Designing a nanobody against a bacterial ArsR/SmtB metalloregulator

The site on this ArsR/SmtB family transcription factor mixes helices, strands and loops, with small alanines, aromatic rings and charged side chains close together. A binder has to cover the nonpolar surface while replacing the water it strips from polar groups. All structures here are computer models, and every binding outcome is a prediction drawn from them, with nothing measured.

The target sequence: MSKQRAERSPADAALLFAALGDETRLGLLQRLSRGGPASISALAERFRVTRQGVTKHLHVLAAAGVIEGRREGRQHVWALNPTRLAEAGRCLETIARGWDDALSRLKAHLEDT

The starting nanobody: QVQLVETGGGLVQAGGSLRLSCVASGGGAKIYTMGWFRQAPGKERDFVAGIVVEDGTAYYQDSVKGRFTISRDNAKNTVYLQMNSLKPEDTAVYYCKALYSENGDEDGVDTVWGRGTLVTVSS

Backbone model:
């Protein structure tokens, strides 16, 4: 198994991933990614949860820096913060590369044995 | 209108500590989240820490976890950032951010930023 690099650790992003680790919250992020900024009413219609339930999830994502509420024209909308999501993506890529390294070492070991 | 005022910035040596404060004012507004972002020269504004007002749940950027603590005064719309074990790379202008609504109307949610407070960490 590859050793974790000291400079960047997946555990350091644990609270960010906890904010992302809910079925409804991931669904909200996917909707905002595909469809762009949306009002709470548009988001609530898409999901089978109350507006109050959707709002609580949006506040978690906002506190984690993943989304923000803002005014677009006459509407108040929720939008992704792509810089914060890229941070999560880089963390996942680090994990994925570590796994690939471990698999490569295992394959080489088995082939030599 | 919600207004945010940050205080507590300054010059500190590496390994030192600072405590930032952010006071939210604006009668009738409901604050849902508060947090801190920072912008180093030539860089984008970057998330540092955030807190959900209702239950106090806190979130941190990886590089500050374990060194910085966000907290809130339950009796006031004030958020703090305790910064310990400061490093030169923590040098930035720190901005307070709030997510709020004017009438408690969840459809009318908006974001407001403070003016920022400069933190300089010398080696």
């Amino acid at each position: 198994m590859s050793k974790q690099r000291a400079e960047r650790s997946p555990a350091d992003a644990a609270l960010l991933f906890a904010a992302l680790g809910d079925e409804t919250r991931l669904g909200l992020l996917q909707r905002l990614s595909r469809g762009g900024p949306a009002s709470i009413s548009a988001l609530a219609e898409r999901f089978r949860v109350t507006r109050q339930g959707v709002t609580k999830h949006l506040h978690v994502l906002a506190a984690a820096g993943v989304i923000e509420g803002r005014r677009e024209g006459r509407q108040h909308v929720w939008a992704l913060n792509p810089t914060r999501l890229a941070e999560a993506g880089r963390c996942l890529e680090t994990i994925a590369r570590g796994w690939d390294d471990a698999l490569s070492r295992l394959k080489a070991h088995l082939e030599d044995t | 209108q919600v207004q945010l005022v940050e205080t507590g910035g300054g010059l500190v040596q590496a390994g030192g500590s600072l405590r930032l404060s952010c006071v939210a004012s604006g009668g009738g507004a409901k604050i849902y989240t508060m947090g801190w972002f920072r912008q180093a020269p030539g860089k984008e504004r970057d998330f540092v820490a955030g807190i959900v007002v209702e239950d106090g749940t806190a979130y941190y950027q990886d590089s500050v976890k374990g060194r910085f603590t966000i907290s809130r005064d339950n009796a006031k719309n004030t958020v703090y950032l305790q910064m310990n074990s400061l490093k030169p790379e923590d040098t930035a202008v720190y901005y307070c951010k709030a997510l709020y609504s004017e009438n408690g109307d969840e459809d009318g949610v908006d974001t407001v930023w403070g003016r920022g407070t400069l933190v300089t960490v010398s080696s």

Numbering runs sequentially along each chain, without an antibody scheme. All mutations are in the binder, and each candidate is built on the running best and compared with it.

In your opinion, does Tyr59→Val push predicted affinity up or down? Up. This CDR2 tyrosine lies against the target's Leu15, Ala63 and Ala64, and the smaller valine stays with Ala64. Elsewhere, the binder's Glu44 loses its hydrogen bond to target Thr83, and its Glu106 stops packing on target Thr55. Valine suits a nonpolar patch, but these losses do not explain a gain. The candidate becomes the running best.

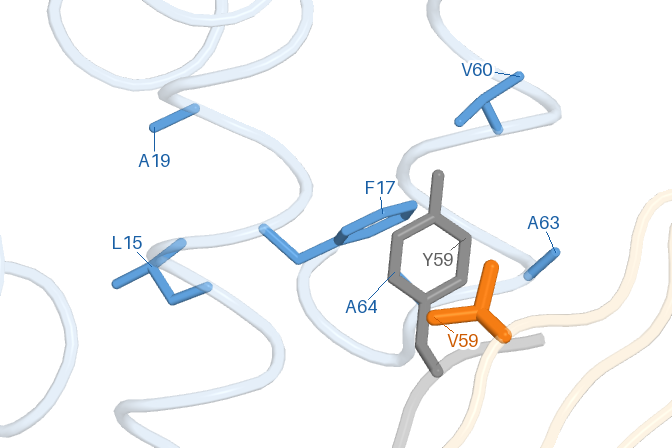
Tyr59→Val near the target's Leu15, Ala63 and Ala64, with the old side chain gray, the new one orange and target residues blue. Each close-up shows one of several predicted models, with close polar atoms joined by dashes; only those that persist from model to model count as bonds in the text.

True or false: Tyr32→Asn changes predicted binding very little. False; it deteriorates sharply. The CDR1 tyrosine rests on the target's His59, and with asparagine the model finds no reliable placement for the binder. Asparagine's polar amide may be a poor surface to lay against the histidine ring.

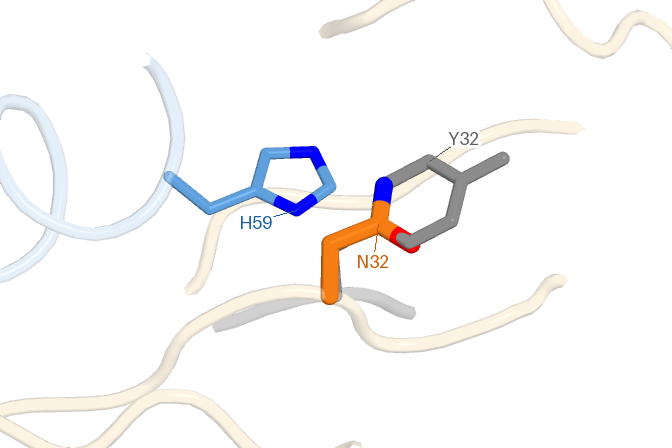
Tyr32→Asn beside the target's His59.

Is modelled binding enhanced by Asp110→Asn? No, greatly diminished. This CDR3 aspartate only grazes the target's Gly69, Arg70 and Arg71, yet the variant has no convincing complex. Asparagine keeps the shape and drops the charge, which suggests that attraction to the arginines matters even with little direct contact.

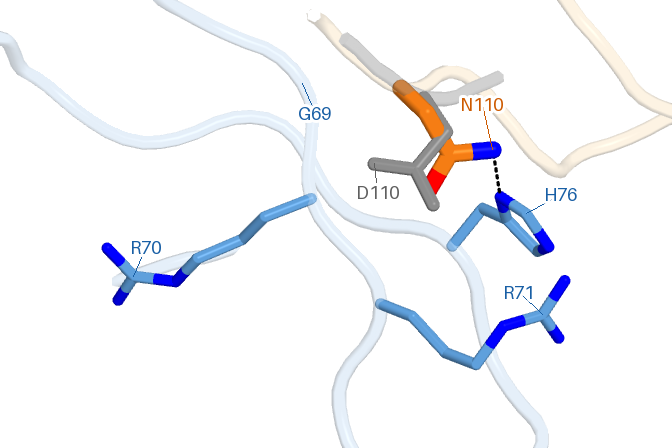
Asp110→Asn near the target's Gly69, Arg70 and Arg71.

Would the binder be expected to bind better or worse after Asp110→Tyr? Much worse. A large neutral ring replaces the acid near the same target arginines, and the binder's position becomes uncertain. Bulk may contribute, but lost charge is what this mutation shares with the asparagine.

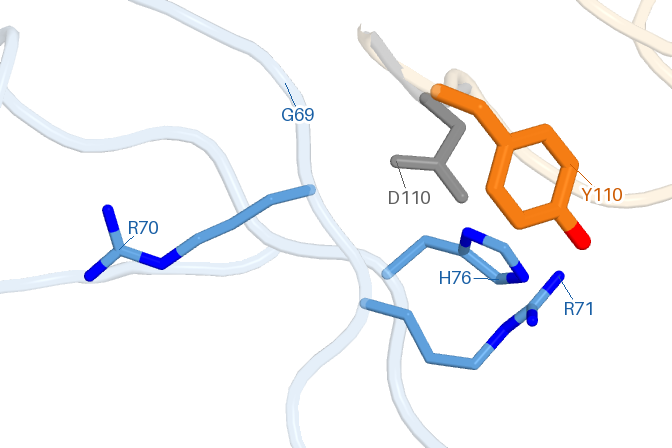
Asp110→Tyr laid onto the earlier design's pose, near the target's Arg70 and Arg71.

Which way do you think Leu99→Met moves computed affinity? Down. The CDR3 leucine packs against the target's Trp78, and methionine reaches Ala62 and Glu68 as well. The wider reach brings no benefit, perhaps because a flexible, unbranched chain gives up more freedom when it settles into place.

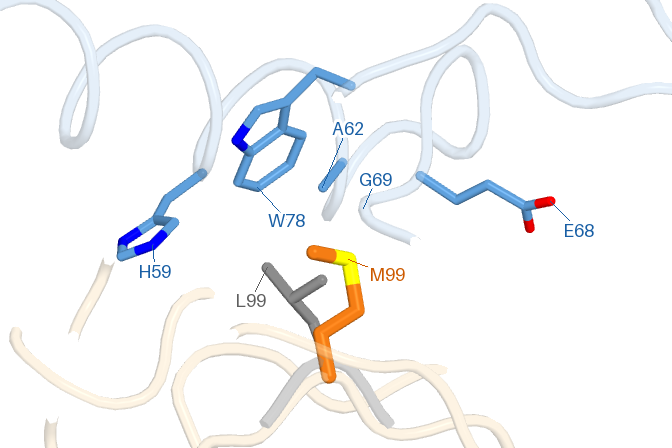
Leu99→Met among the target's Ala62, Glu68 and Trp78.

True or false: Asp107→Gly leaves predicted binding much as it is. False; it falls steeply. The CDR3 aspartate forms a salt bridge with the target's Arg51, and with glycine no dependable pose emerges. Glycine probably leaves the arginine without a partner and may also loosen the loop.

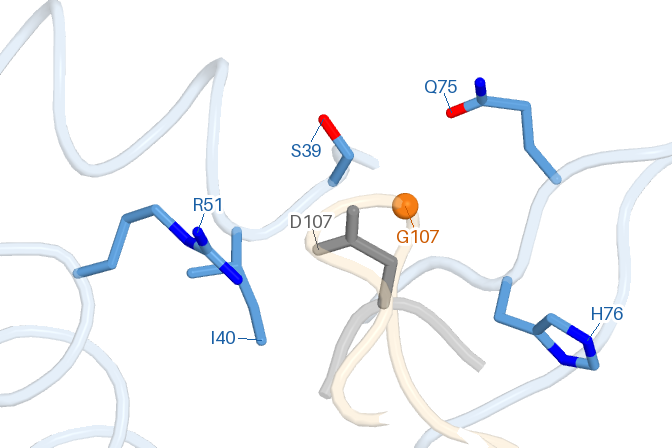
Asp107→Gly near the target's Ile40 and Arg51.

Does Tyr32→Val + Gly50→Ile + Leu99→Phe + Gly108→Val enhance modelled binding? No, it greatly diminishes it. Beforehand, the binder's Tyr32 and Leu99 lie on target His59 and Trp78, while Gly50 in CDR2 and Gly108 in CDR3 brush target Ala63 and His76. Afterwards there is no credible complex. The added bulk could crowd the interface, but no single mutation can be blamed.

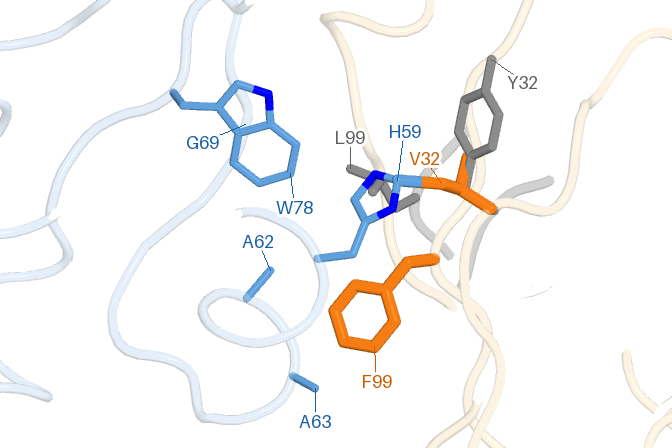
Leu99→Phe and Tyr32→Val with the target's His59, Ala62, Ala63 and Trp78.

Is binding predicted to be better or worse after Val52→Ile? Far worse. This CDR2 valine lightly touches the target's His59, Val60 and Ala63, and isoleucine leaves the model unable to place the binder with confidence. That is a large effect for one extra carbon, and it hints at little spare room against this helix.

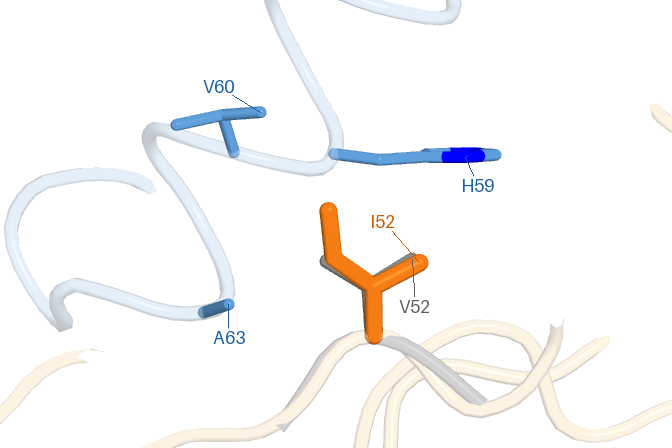
Val52→Ile laid onto the earlier design's pose, by the target's His59, Val60 and Ala63.

What is your view: does Asp107→Asn send expected affinity up or down? Neither, it seems. The salt bridge with the target's Arg51 becomes a hydrogen bond, and the binder's Glu106 gains a hydrogen bond and packing with target Thr55. Taken with the glycine result, this suggests that Arg51 needs a polar partner, though not necessarily a charged one. The running best keeps its aspartate.

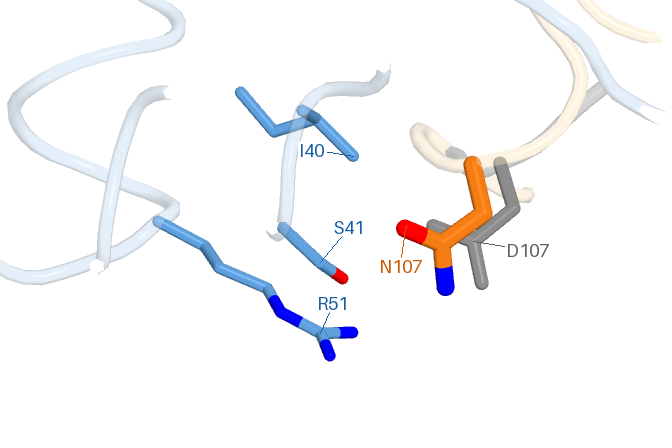
Asp107→Asn facing the target's Arg51.

True or false: Gly50→Arg makes little difference to computed binding. False; it deteriorates badly. The glycine sits just at the edge of the target's Ala63, and the arginine variant yields no trustworthy pose. A long, charged side chain probably finds neither space nor a partner on this nonpolar surface.

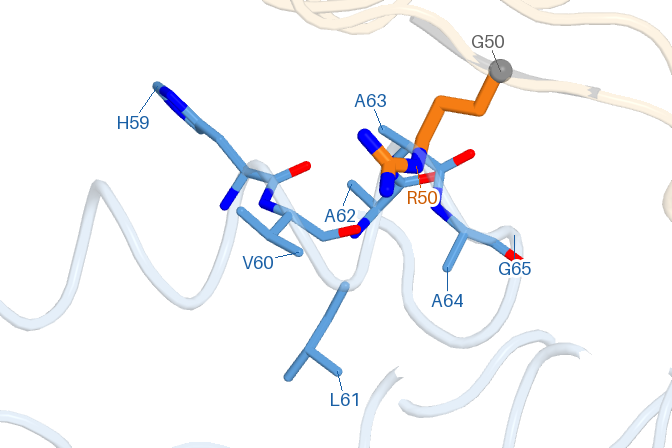
Gly50→Arg laid onto the earlier design's pose, by the target's Ala62, Ala63 and Ala64.

Is predicted binding enhanced by Thr111→Ile? No, strongly diminished. This CDR3 threonine hydrogen-bonds to the backbone of the target's Gly69 through both its own backbone and its side chain. With isoleucine, the complex is no longer well defined. Isoleucine has no hydroxyl, so it likely covers a polar backbone group without satisfying it.

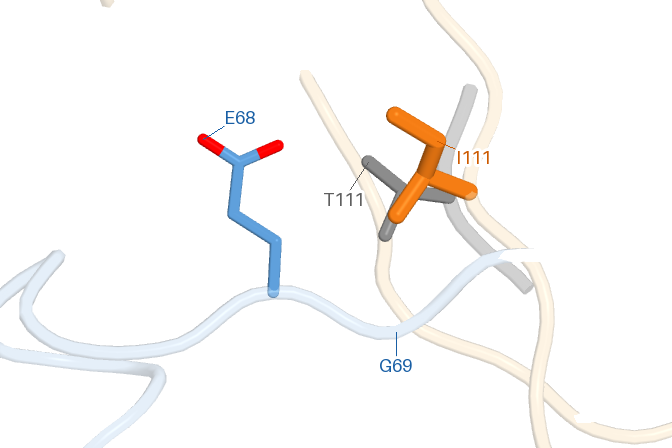
Thr111→Ile beside the target's Glu68 and Gly69.

Would modelled binding be better or worse after Val52→Arg? Much worse. Valine's light contact with the target's His59, Val60 and Ala63 gives way to an unsettled pose. As with isoleucine, size is a plausible cause, and the nearby target Lys56 could also repel the new charge.

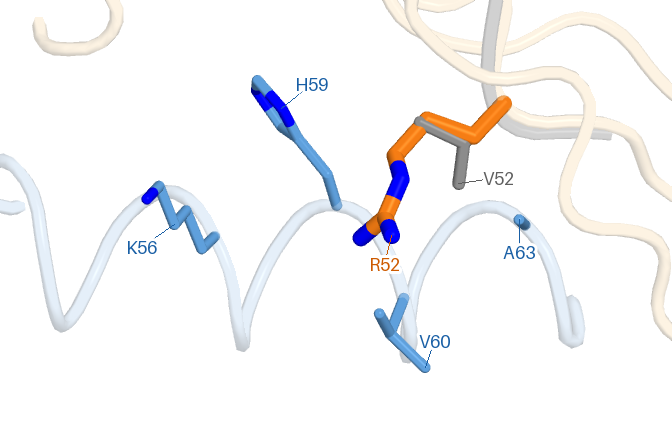
Val52→Arg laid onto the earlier design's pose, by the target's Lys56, His59, Val60 and Ala63.

Would you say Val59→Lys raises or lowers predicted affinity? It lowers it, by a wide margin. The valine packs on the target's Ala64, whereas the lysine variant cannot be placed reliably. This patch accommodates tyrosine or valine, but presumably cannot compensate for taking a charge out of water.

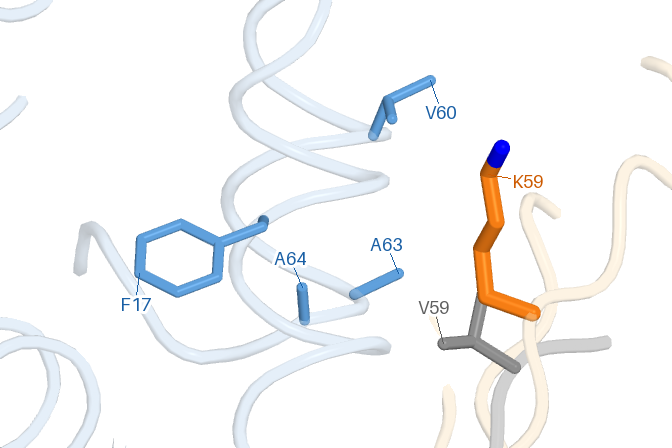
Val59→Lys near the target's Phe17, Val60 and Ala64.

True or false: Leu99→Ile hardly changes expected binding. False; it improves. Isoleucine keeps leucine's contact with the target's Trp78 and adds Ala62 and Glu68. The binder's Val109 also gains packing on target His76, and its Glu106 on target Thr55. Methionine reaches the same residues as isoleucine and fares worse, so the advantage may lie in a stiffer shape that branches near the backbone. This candidate becomes the running best.

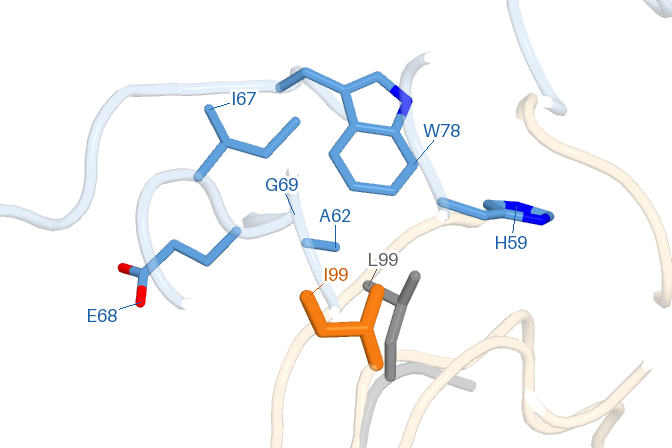
Leu99→Ile among the target's Ala62, Glu68 and Trp78.

Is computed binding enhanced by Gly50→Tyr + Ile99→Thr + Asp107→Gly + Gly108→Thr? No, greatly diminished. The binder adopts a different pose, with its Tyr50 on target Leu15. Its Thr99 leaves the Trp78 patch to hydrogen-bond with target His59 and pack on Ala63. Gly107 trades the Arg51 salt bridge for a backbone hydrogen bond to target Trp78, and Thr108 meets target His59 and His76. The new contacts evidently do not make up for the old arrangement. Asp107→Gly is damaging alone, but its share here is unknown.

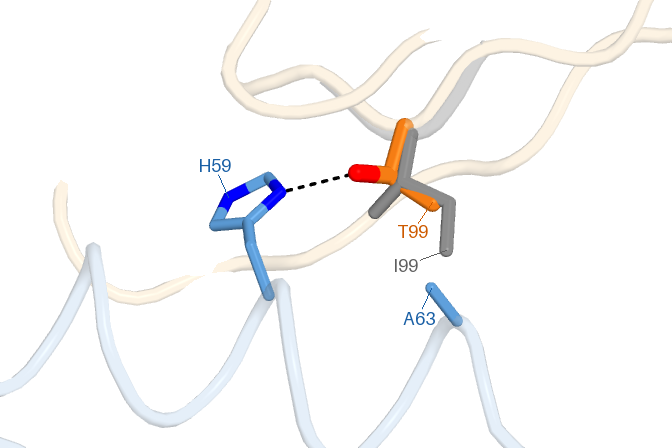
Ile99→Thr near the target's His59 and Ala63, with the old binder laid onto the new pose.

Would the binder be predicted to bind better or worse after Tyr32→Thr + Val59→Tyr + Gly108→Leu + Thr111→Asn? Better. Thr32 still packs on the target's His59, so an aromatic ring is not essential there. Where Val59 touches target Phe17 and Ala64, the restored tyrosine covers Val60, Ala63 and Ala64. Leu108 turns glycine's glancing contact with target His76 into real packing, and Asn111 preserves the hydrogen bonds to target Gly69.

Elsewhere, the binder's Thr33 gains target Ala62 as Ile99 loses it, its Phe47 packs on target Arg84, and its Glu106 hydrogen-bonds to target Thr55. No one mutation can take the credit, and tyrosine's return does not show that it beats valine. The whole set is carried into the running best.

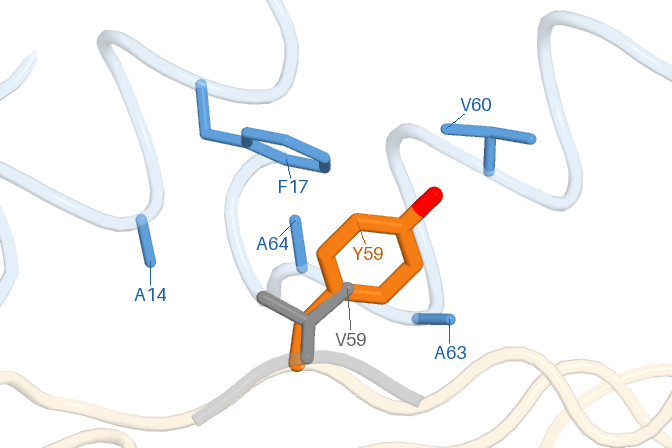
Val59→Tyr among the target's Phe17, Val60, Ala63 and Ala64.

In your judgment, does Gly50→Leu + Tyr59→Phe + Lys97→Ser + Glu102→Val move modelled affinity up or down? Down, steeply. In the running best, Gly50 and Tyr59 face the target helix around Ala63. In CDR3, Lys97 forms a salt bridge with target Glu68 and Glu102 skims target His76. The variant has no convincing pose. Crowding at position 50 and loss of the salt bridge are both plausible causes, and they cannot be separated.

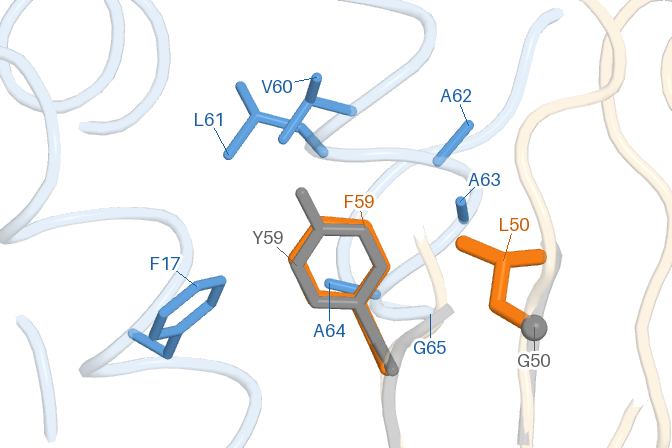
Tyr59→Phe and Gly50→Leu laid onto the earlier design's pose, by the target's Val60, Ala63 and Ala64.

True or false: Asp110→Ser has little effect on predicted binding. False; it deteriorates greatly. The aspartate now packs on the target's Arg70 and hydrogen-bonds to the backbone of Arg71, and with serine the model cannot settle on a complex. Small, similar-sized and large neutral replacements all fare badly, which points to the negative charge.

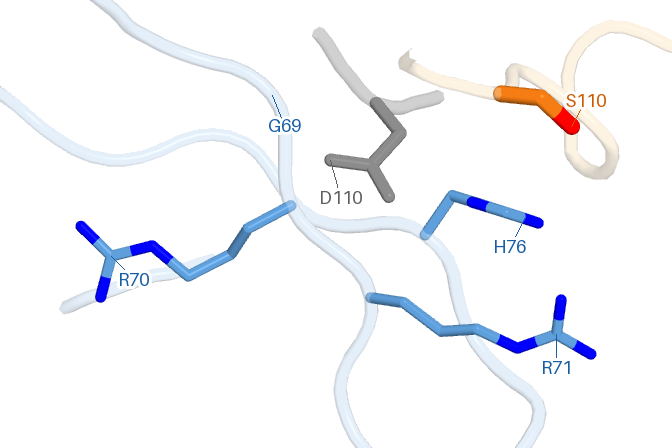
Asp110→Ser near the target's Arg70 and Arg71.

Does Val109→Ser enhance expected binding? No, it sharply diminishes it. This CDR3 valine packs against the target's Gly69, His76 and Trp78 while its backbone hydrogen-bonds to His76. The serine variant has no dependable placement. Serine could make the same backbone bond, so the loss of nonpolar packing is the likelier cause.

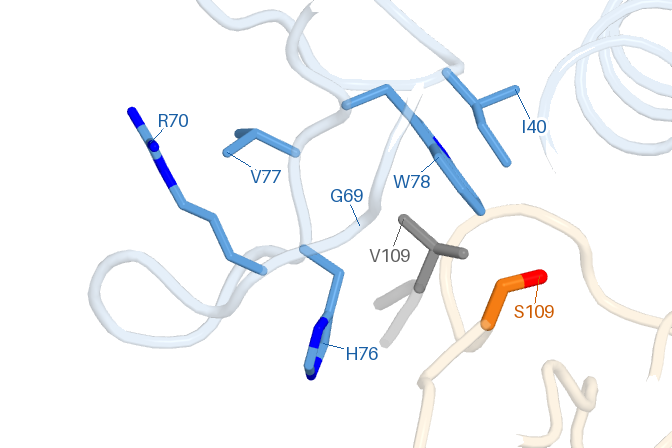
Val109→Ser among the target's Gly69, His76 and Trp78.

The best design overall carries Tyr32→Thr + Leu99→Ile + Gly108→Leu + Thr111→Asn, with position 59 back at its original tyrosine. It is predicted to bind far better than the starting nanobody, and its interface is modelled with confidence.

Its sequence: QVQLVETGGGLVQAGGSLRLSCVASGGGAKITTMGWFRQAPGKERDFVAGIVVEDGTAYYQDSVKGRFTISRDNAKNTVYLQMNSLKPEDTAVYYCKAIYSENGDEDLVDNVWGRGTLVTVSS

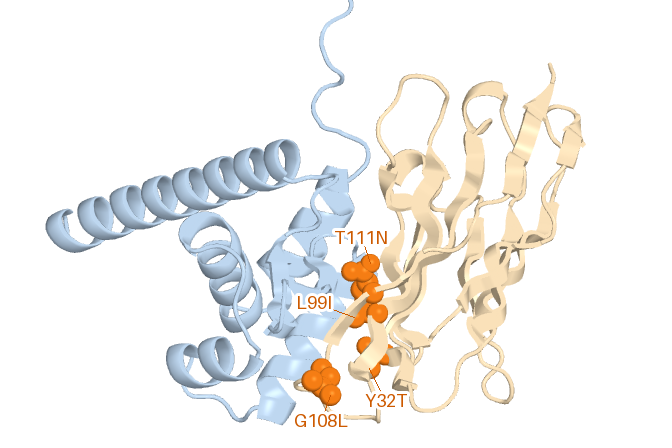
The final complex, with the target pale blue, the binder pale orange and side chains that differ from the start as orange spheres.

What does this target want from a binder? Along its strands, the predictions favor a CDR3 that combines nonpolar packing with well-matched polar groups. The binder's Ile99 and Val109 cover target Trp78, and Leu108 lies on target His76, although its benefit is not isolated. Position 111 suits threonine or asparagine, either of which can hydrogen-bond to the backbone of target Gly69. Position 110 favors aspartate beside target Arg70 and Arg71, while position 107 accepts aspartate or asparagine opposite target Arg51. The binder's Lys97 and Glu106 pair with target Glu68 and Thr55, though neither is tested alone.

Against the helix from target His59 to Ala64, the predictions favor a close, largely nonpolar fit: tyrosine or threonine at binder position 32, glycine at 50, valine at 52, and valine or tyrosine at 59, supported by Thr33 and the framework's Phe47. They argue against added bulk at 50 or 52, positive charge at 50, 52 or 59, asparagine at 32, methionine at 99, glycine at 107, serine at 109, a neutral residue at 110 and isoleucine at 111.